# A minibinder for a Nitrospinota pterin-binding protein

The target is a pterin-binding domain-containing protein from Nitrospinota.

Target sequence: MKAGAKIINDITGFQKFPEMADVISMFGAGVVLMHMQGSPVNMQKNPSYKNVVQEVKEFLEKSINISKGAGILSDQIAIDPGIGFGKNQKHNLEILNKLEMFIELGKPILIGVSRKSLLETY

Starting design, a 67-residue minibinder: NHKRTETVLLIFKGRSYIVTFEVTDEGVRVLSIRRAGPGPVSDSRRREILEFLDKLPPSLLAIFQMQ

In silico complex, binder last:
């Protein structure tokens, strides 16, 4: 694979590295825009939100706008609210209970779930 | 080459699906798509989902690597 495929491993919705959206657009690739608070090494150390659903939605909306501005086609964008990425159990449940708020963003939604945590809840 | 499976909930065009991927060091391949609920997935909807997901492999691999 080209070097661009490895650079996509920084899945901060292009907000740390917005120039990555230009690279993705040049290759005609799609993208999954995920939300994370913090980094993989520290994201579960006391995650904090005033309103997790609103904050995640606003983050993803910004990422969508960056993607479109770089020329990534609307039908090549998916979003992921980042269950378990910088979030405690209460945050995760609030997101899952209000998934309709993310539908308003108009993109397919991917939720990477462990079978143990999501399916056992229901 | 280490193979594993990953499962996601996909909300696509107003409906929910369970998608299972095979993940290797080289990429991601769809193994199955089923409704998150009763009933089948139509052939046309399955093709739509596969075409959409087929454009995403680099981003999906990055997400699976963080899990």
């Amino acid at each position: 694979m080209k070097a661009g495929a490895k650079i996509i491993n920084d899945i901060t919705g292009f907000q740390k590295f917005p120039e990555m959206a230009d690279v993705i657009s040049m290759f005609g690739a799609g993208v999954v825009l995920m939300h994370m608070q913090g980094s993989p090494v520290n994201m579960q150390k006391n995650p904090s939100y005033k309103n997790v659903v609103q904050e995640v939605k606003e983050f993803l909306e910004k990422s969508i706008n960056i993607s479109k501005g770089a020329g990534i086609l609307s039908d090549q964008i998916a979003i992921d609210p980042g269950i378990g990425f910088g979030k405690n159990q209460k945050h995760n449940l609030e997101i899952l209970n209000k998934l309709e708020m993310f539908i308003e963003l108009g993109k397919p939604i991917l939720i990477g779930v462990s079978r143990k945590s999501l399916l056992e809840t229901y | 080459n280490h193979k594993r499976t990953e499962t996601v909930l996909l909300i696509f065009k107003g409906r929910s699906y369970i998608v299972t991927f095979e993940v290797t060091d080289e990429g991601v391949r769809v193994l199955s798509i089923r409704r998150a609920g009763p009933g089948p997935v139509s052939d046309s909807r399955r093709r739509e989902i596969l075409e959409f997901l087929d454009k995403l492999p680099p981003s999906l691999l990055a997400i699976f690597q963080m899990q």

The structures and binding outcomes described here all come from computation, with none measured by experiment.

The binder's first strand pairs with a target strand, Leu9 and Ile11 forming backbone hydrogen bonds to target Ile111 and Ile109. Along the binder's helix, Phe52 lies against target Asp75 to Ala78 and Pro108, while Leu56, Ser59, Leu60 and Ile63 cover target Gly30 to Met34. Binder Met66 reaches target Pro40 and Phe85.

Each mutant is built on, and compared with, the working design, meaning the best so far. Substitutions are always in the binder.

## The strand pairing, helix face and periphery

T7F + S59I scores below the starting design. Phe7 gains backbone hydrogen bonds to target Val113 and Ser114. Ile59 adds contact with target Ile7 but lacks serine's hydroxyl, and the hydrogen bond to the backbone of target Val32 goes. That loss may outweigh the longer strand pairing.

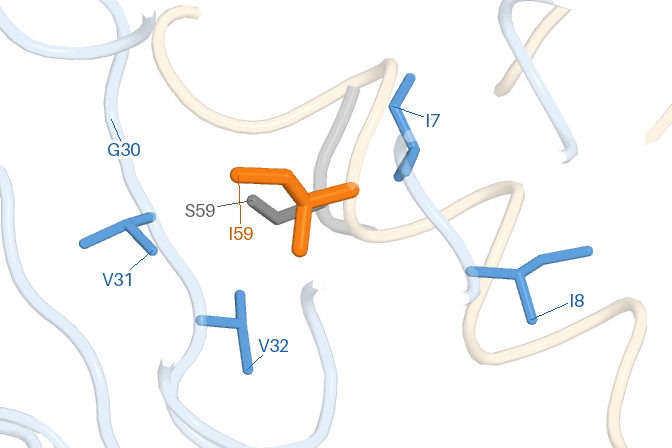
S59I near target Ile7, Val31 and Val32, with the old side chain gray, the new one orange and target residues blue. Throughout, dashed lines are the polar contacts of just the one model drawn; only those that persist from model to model count as bonds in the text.

R4H + G27T scores above the starting design and becomes the working design. Neither position touches the target steadily, before or after. A salt bridge appears between binder Lys55 and target Asp75, so any benefit seems indirect.

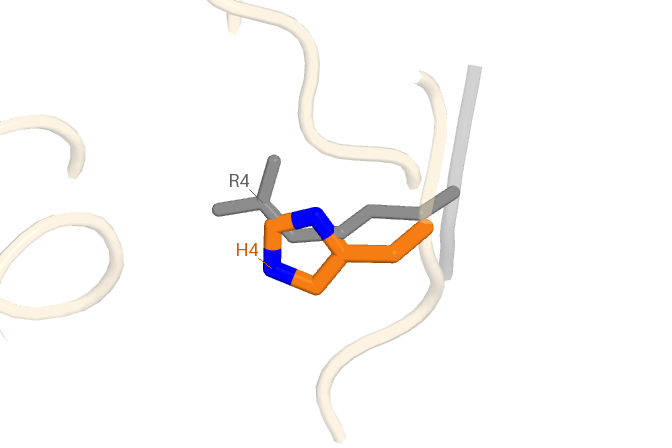
R4H, with no target residue close enough to be drawn.

I11L + S59L + Q67Y scores below the working design. Leu11 preserves isoleucine's contacts, and Tyr67 adds packing on target Phe85 and hydrogen bonds to target Asp80 and Gly112. However, Leu59 gives up the bond to target Val32 and binder Met66 leaves target Pro40, either of which could offset the gains.

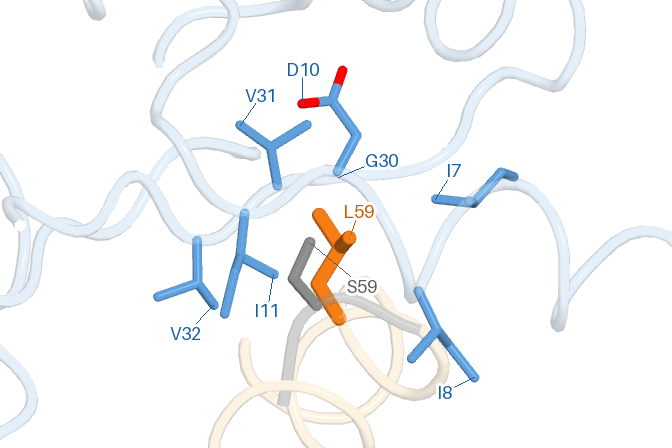
S59L among target Ile7, Ile8, Val31 and Val32.

T20D + E26D + P58L scores above the working design and is carried forward. Positions 20 and 26 stay clear of the target. Pro58 had a backbone hydrogen bond to target Asn9, whereas Leu58 has no steady partner in this model. Binder Lys55 gains packing on target Gln76, but the contacts hardly explain the improvement.

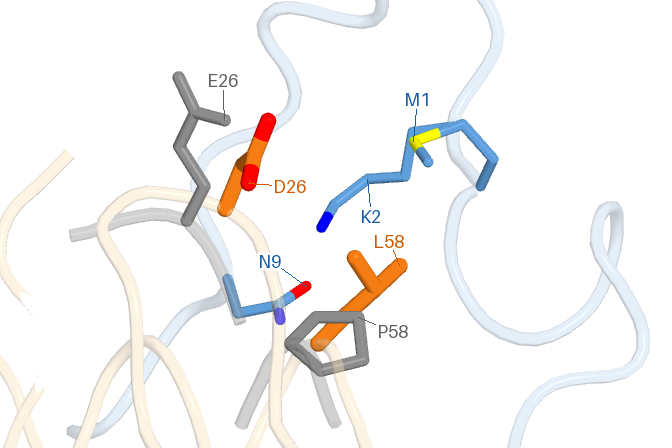
P58L and E26D, shown with target Met1, Lys2 and Asn9.

L10Y + L58F + Q65R scores far below the working design. Tyr10 keeps leucine's contact with target Leu110 and adds Pro108, Phe58 reaches target Ile7, and Arg65 makes no steady contact. Binder Lys55 leaves target Gln76. The rings may fit poorly despite touching more, though no single substitution can be blamed.

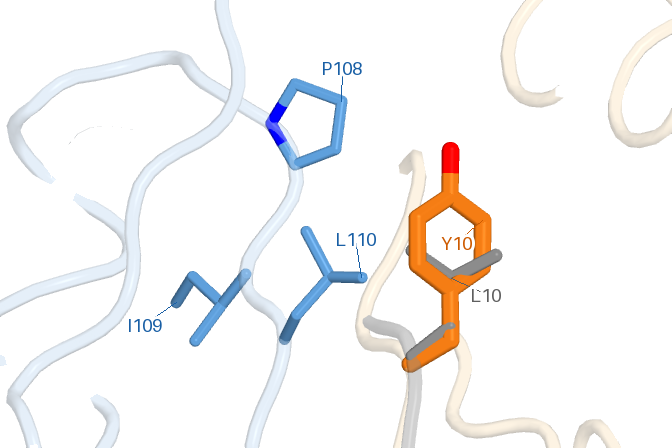
L10Y beside target Pro108, Ile109 and Leu110.

S59D + Q65D scores below the working design. Asp59 retains the hydrogen bond to target Val32, and position 65 remains out of contact. Yet binder Leu60 and Ile63 lose their packing on target Val32 and Met34. A charge against this nonpolar patch plausibly unsettles the helix.

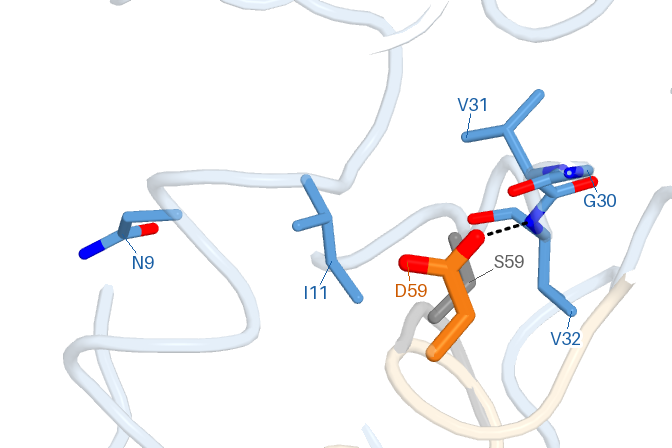
S59D next to target Gly30, Val31 and Val32.

I11E alone scores below the working design. Glu11 keeps the backbone pairing and packing with target Ile109 and also touches target Ile103. The likely cost is a carboxylate among hydrophobic side chains, with nothing to compensate for the water it sheds.

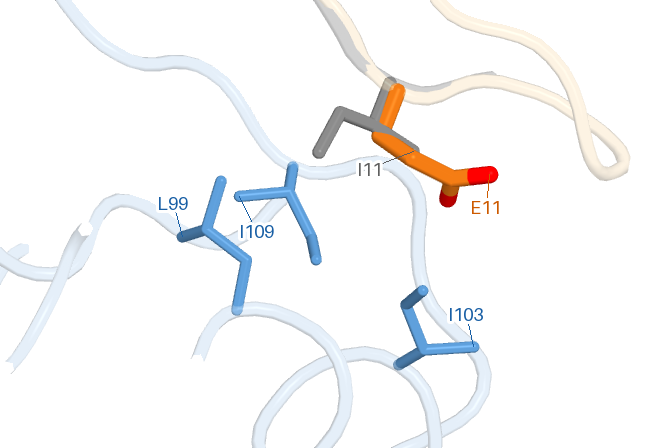
I11E with target Leu99, Ile103 and Ile109.

## Along the helix

F52L + L58D scores level with the working design, which stays in place. Leu52 keeps only target Pro108 from phenylalanine's broad footprint. Asp58 meets target Ile8, and binder Lys55 trades packing on target Gln76 for a hydrogen bond to the Asp75 backbone. Either the ring is dispensable or these changes compensate for it.

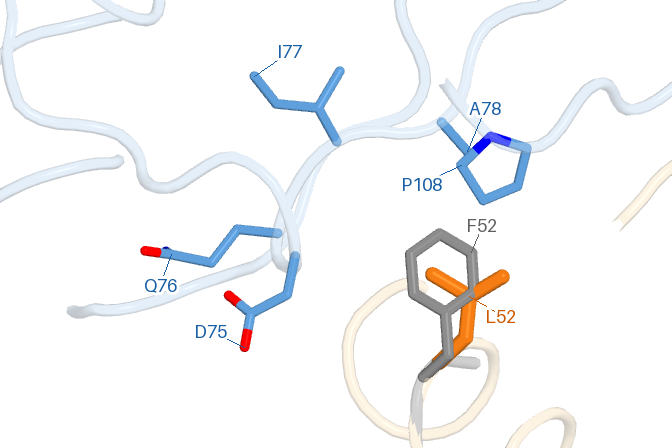
F52L facing target Asp75 to Ala78 and Pro108.

I11W + L58M + S59D scores below the working design. Trp11 holds the pairing with target Ile109 and adds Ile103, while Met58 finds no steady partner. Asp59 again keeps its hydrogen bond, and binder Leu60 again loses target Val32. This repetition casts suspicion on aspartate, although tryptophan's bulk may contribute.

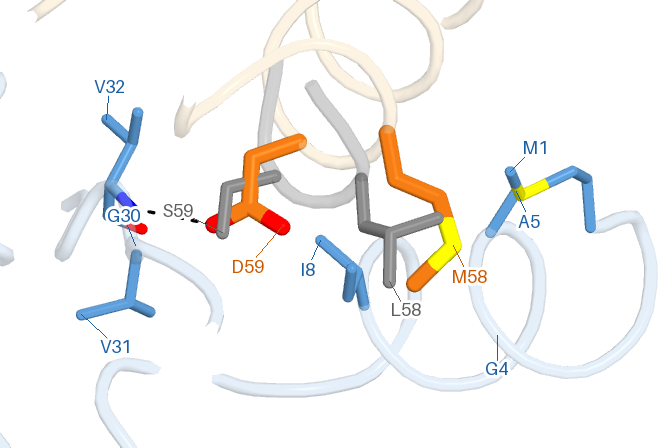
S59D and L58M near target Ala5, Ile8, Val31 and Val32.

P57E scores above the working design and replaces it. Neither side chain contacts the target steadily, and the only contact change is binder Lys55 leaving target Gln76, so the interface offers no explanation. Glutamate restores the backbone NH that proline lacks, which may suit the helix.

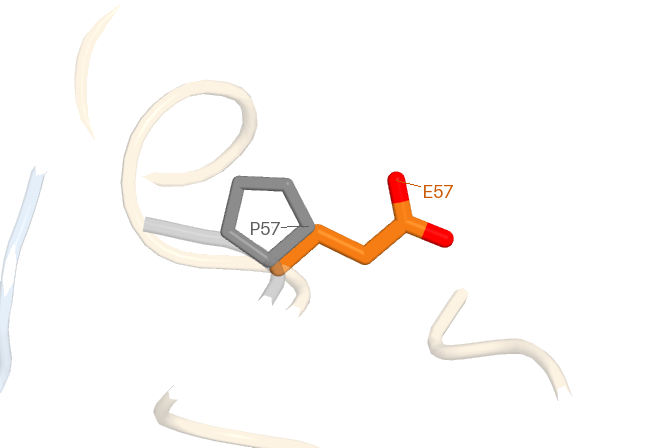
P57E, which has no target residue near enough to draw.

L56Y + L58F + L60A scores far below the working design. Tyr56 keeps leucine's contacts and extends to target Gln76, Ile77 and Ala78, hydrogen bonding to the backbone there, while binder Phe52 loses Ile77. Position 58 shifts from target Ile8, which leucine touches in the working design, to Ile7. Ala60 no longer reaches target Val32. Crowding and lost packing could both matter; Phe58 is shared with the earlier large drop but is not tested alone.

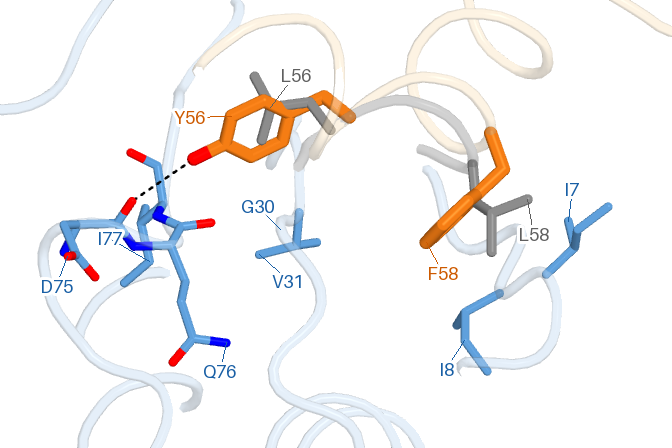
L56Y and L58F with target Ile7, Ile8, Val31, Gln76 and Ile77.

D43S + M66F scores about even with the working design and is not kept. Position 43 remains away from the target. Phe66 holds methionine's contacts with target Pro40 and Phe85 and adds Ile11, Met36 and Met43, while the salt bridge from binder Lys55 disappears. The site seems to accommodate a ring, without net gain here.

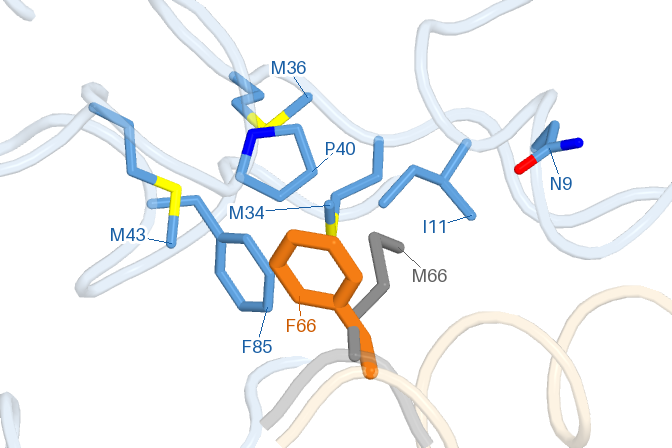
M66F among target Ile11, Met36, Pro40, Met43 and Phe85.

On its own, S59Y scores below the working design. Tyr59 reaches target Ile7 but loses the hydrogen bond to target Val32, and binder Leu60 and Ile63 lose contact with target Val32 and Met34. The ring probably props the helix away from the surface.

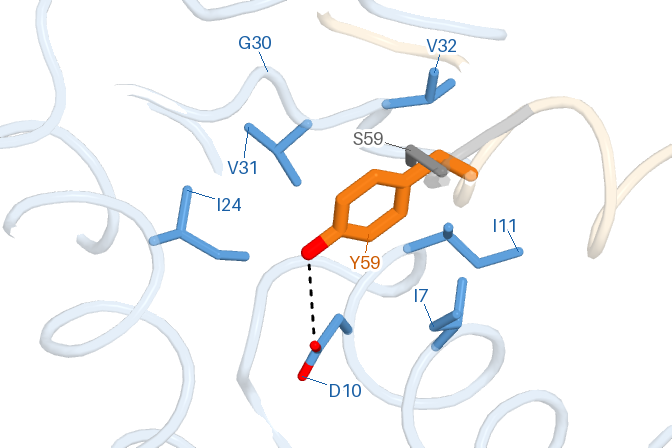
S59Y beside target Ile7, Ile24, Val31 and Val32.

## Helix contacts and the paired strand

K55R + L56E + A62P scores below the working design. Arg55 keeps the backbone bond to target Gly30 but exchanges the Asp75 salt bridge for packing on Gln76. Glu56 hydrogen bonds to the backbone of target Val31, yet brings charge to a nonpolar patch. Pro62 swaps target Ile8 for Ile11 and may distort the helix.

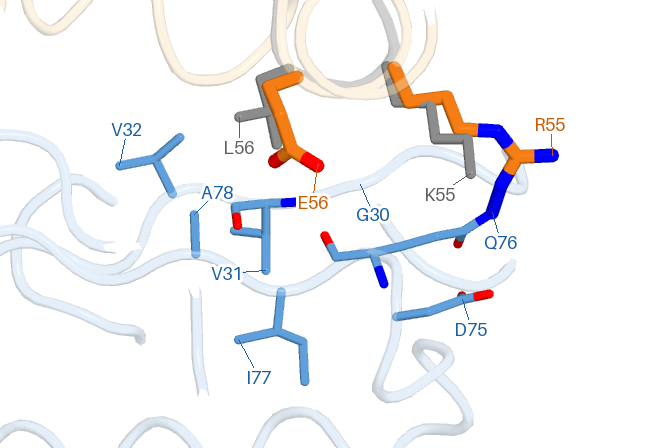
L56E and K55R between target Gly30 to Val32 and Asp75 to Ala78.

E6D + L9V + K55Y scores on a par with the working design, which is retained. Asp6 gains a hydrogen bond to target Ser114. Val9 loses packing on target Ile111, and Tyr55 replaces the salt bridge with packing on target Gln76. Positions 9 and 55 both keep their backbone hydrogen bonds, which may explain the tolerance.

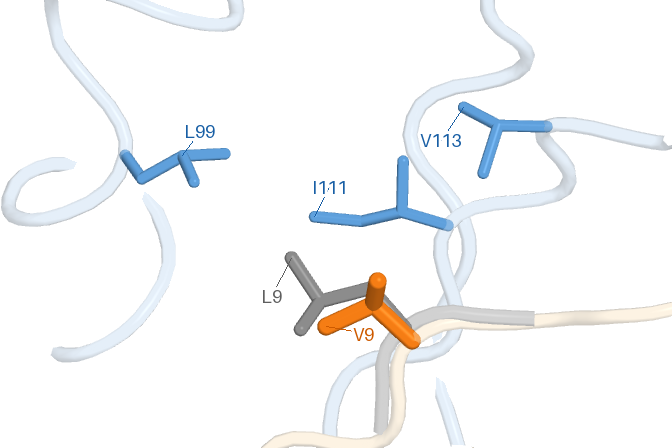
L9V with target Leu99, Ile111 and Val113.

L53F + S59A + A62P scores below the working design. Phe53 packs on target Leu110, which leucine only grazed. Ala59 still touches target Val31 and Val32 but loses the hydrogen bond, and Pro62 loses alanine's contacts with target Ile8 and Asn9. Either loss could account for the decline.

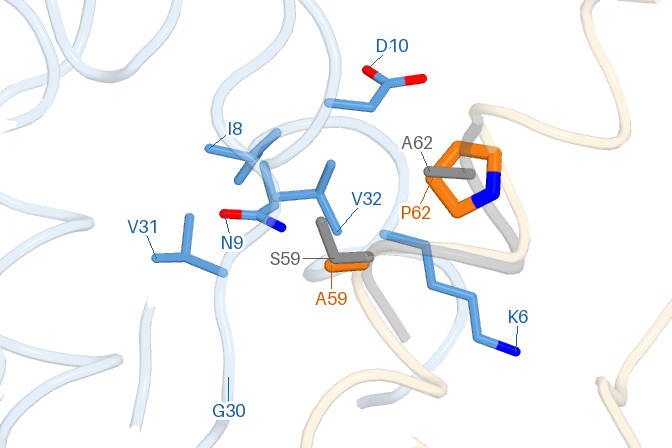
S59A and A62P near target Ile8, Asn9, Val31 and Val32.

## The complete interface

The best design carries R4H + T20D + E26D + G27T + P57E + P58L. It scores far above the start, and its interface is predicted with confidence. Of the changed residues, only Leu58 steadily contacts the target, at Ile8.

Final design: NHKHTETVLLIFKGRSYIVDFEVTDDTVRVLSIRRAGPGPVSDSRRREILEFLDKLELSLLAIFQMQ

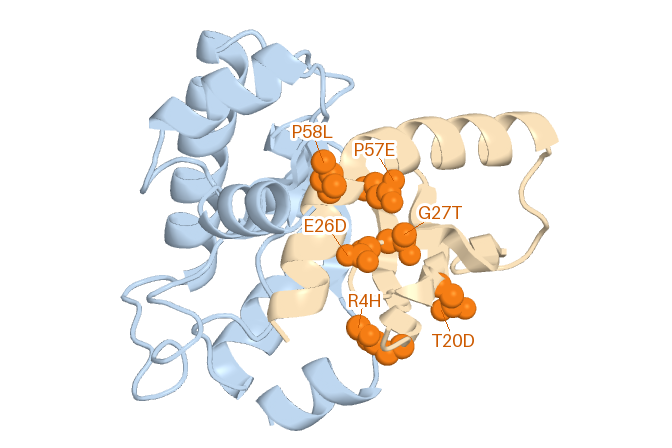
The final complex, with the target pale blue, the binder pale orange and side chains that differ from the start as orange spheres.

The predictions favor a binder strand whose positions 7, 9 and 11 pair with the backbone of target Val113, Ile111 and Ile109. Its side chains are best left nonpolar from 8 to 12, with isoleucine preferred to glutamate at 11.

On the binder helix, they favor Leu56, Leu60 and Ile63 over target Gly30 to Met34, with a small, neutral hydrogen bond donor at 59. Every mutant replacing Ser59 scores lower, though only tyrosine is tested alone. Positions 52, 55 and 66 appear more permissive, and glutamate is preferred to proline at 57.

The predictions argue against charge on the nonpolar patches and bulk at 59 and, less certainly, against phenylalanine at 58 and proline at 62. Extra contacts alone do not ensure better predicted binding, and the gains here come from changes at the edge of the interface or beyond it.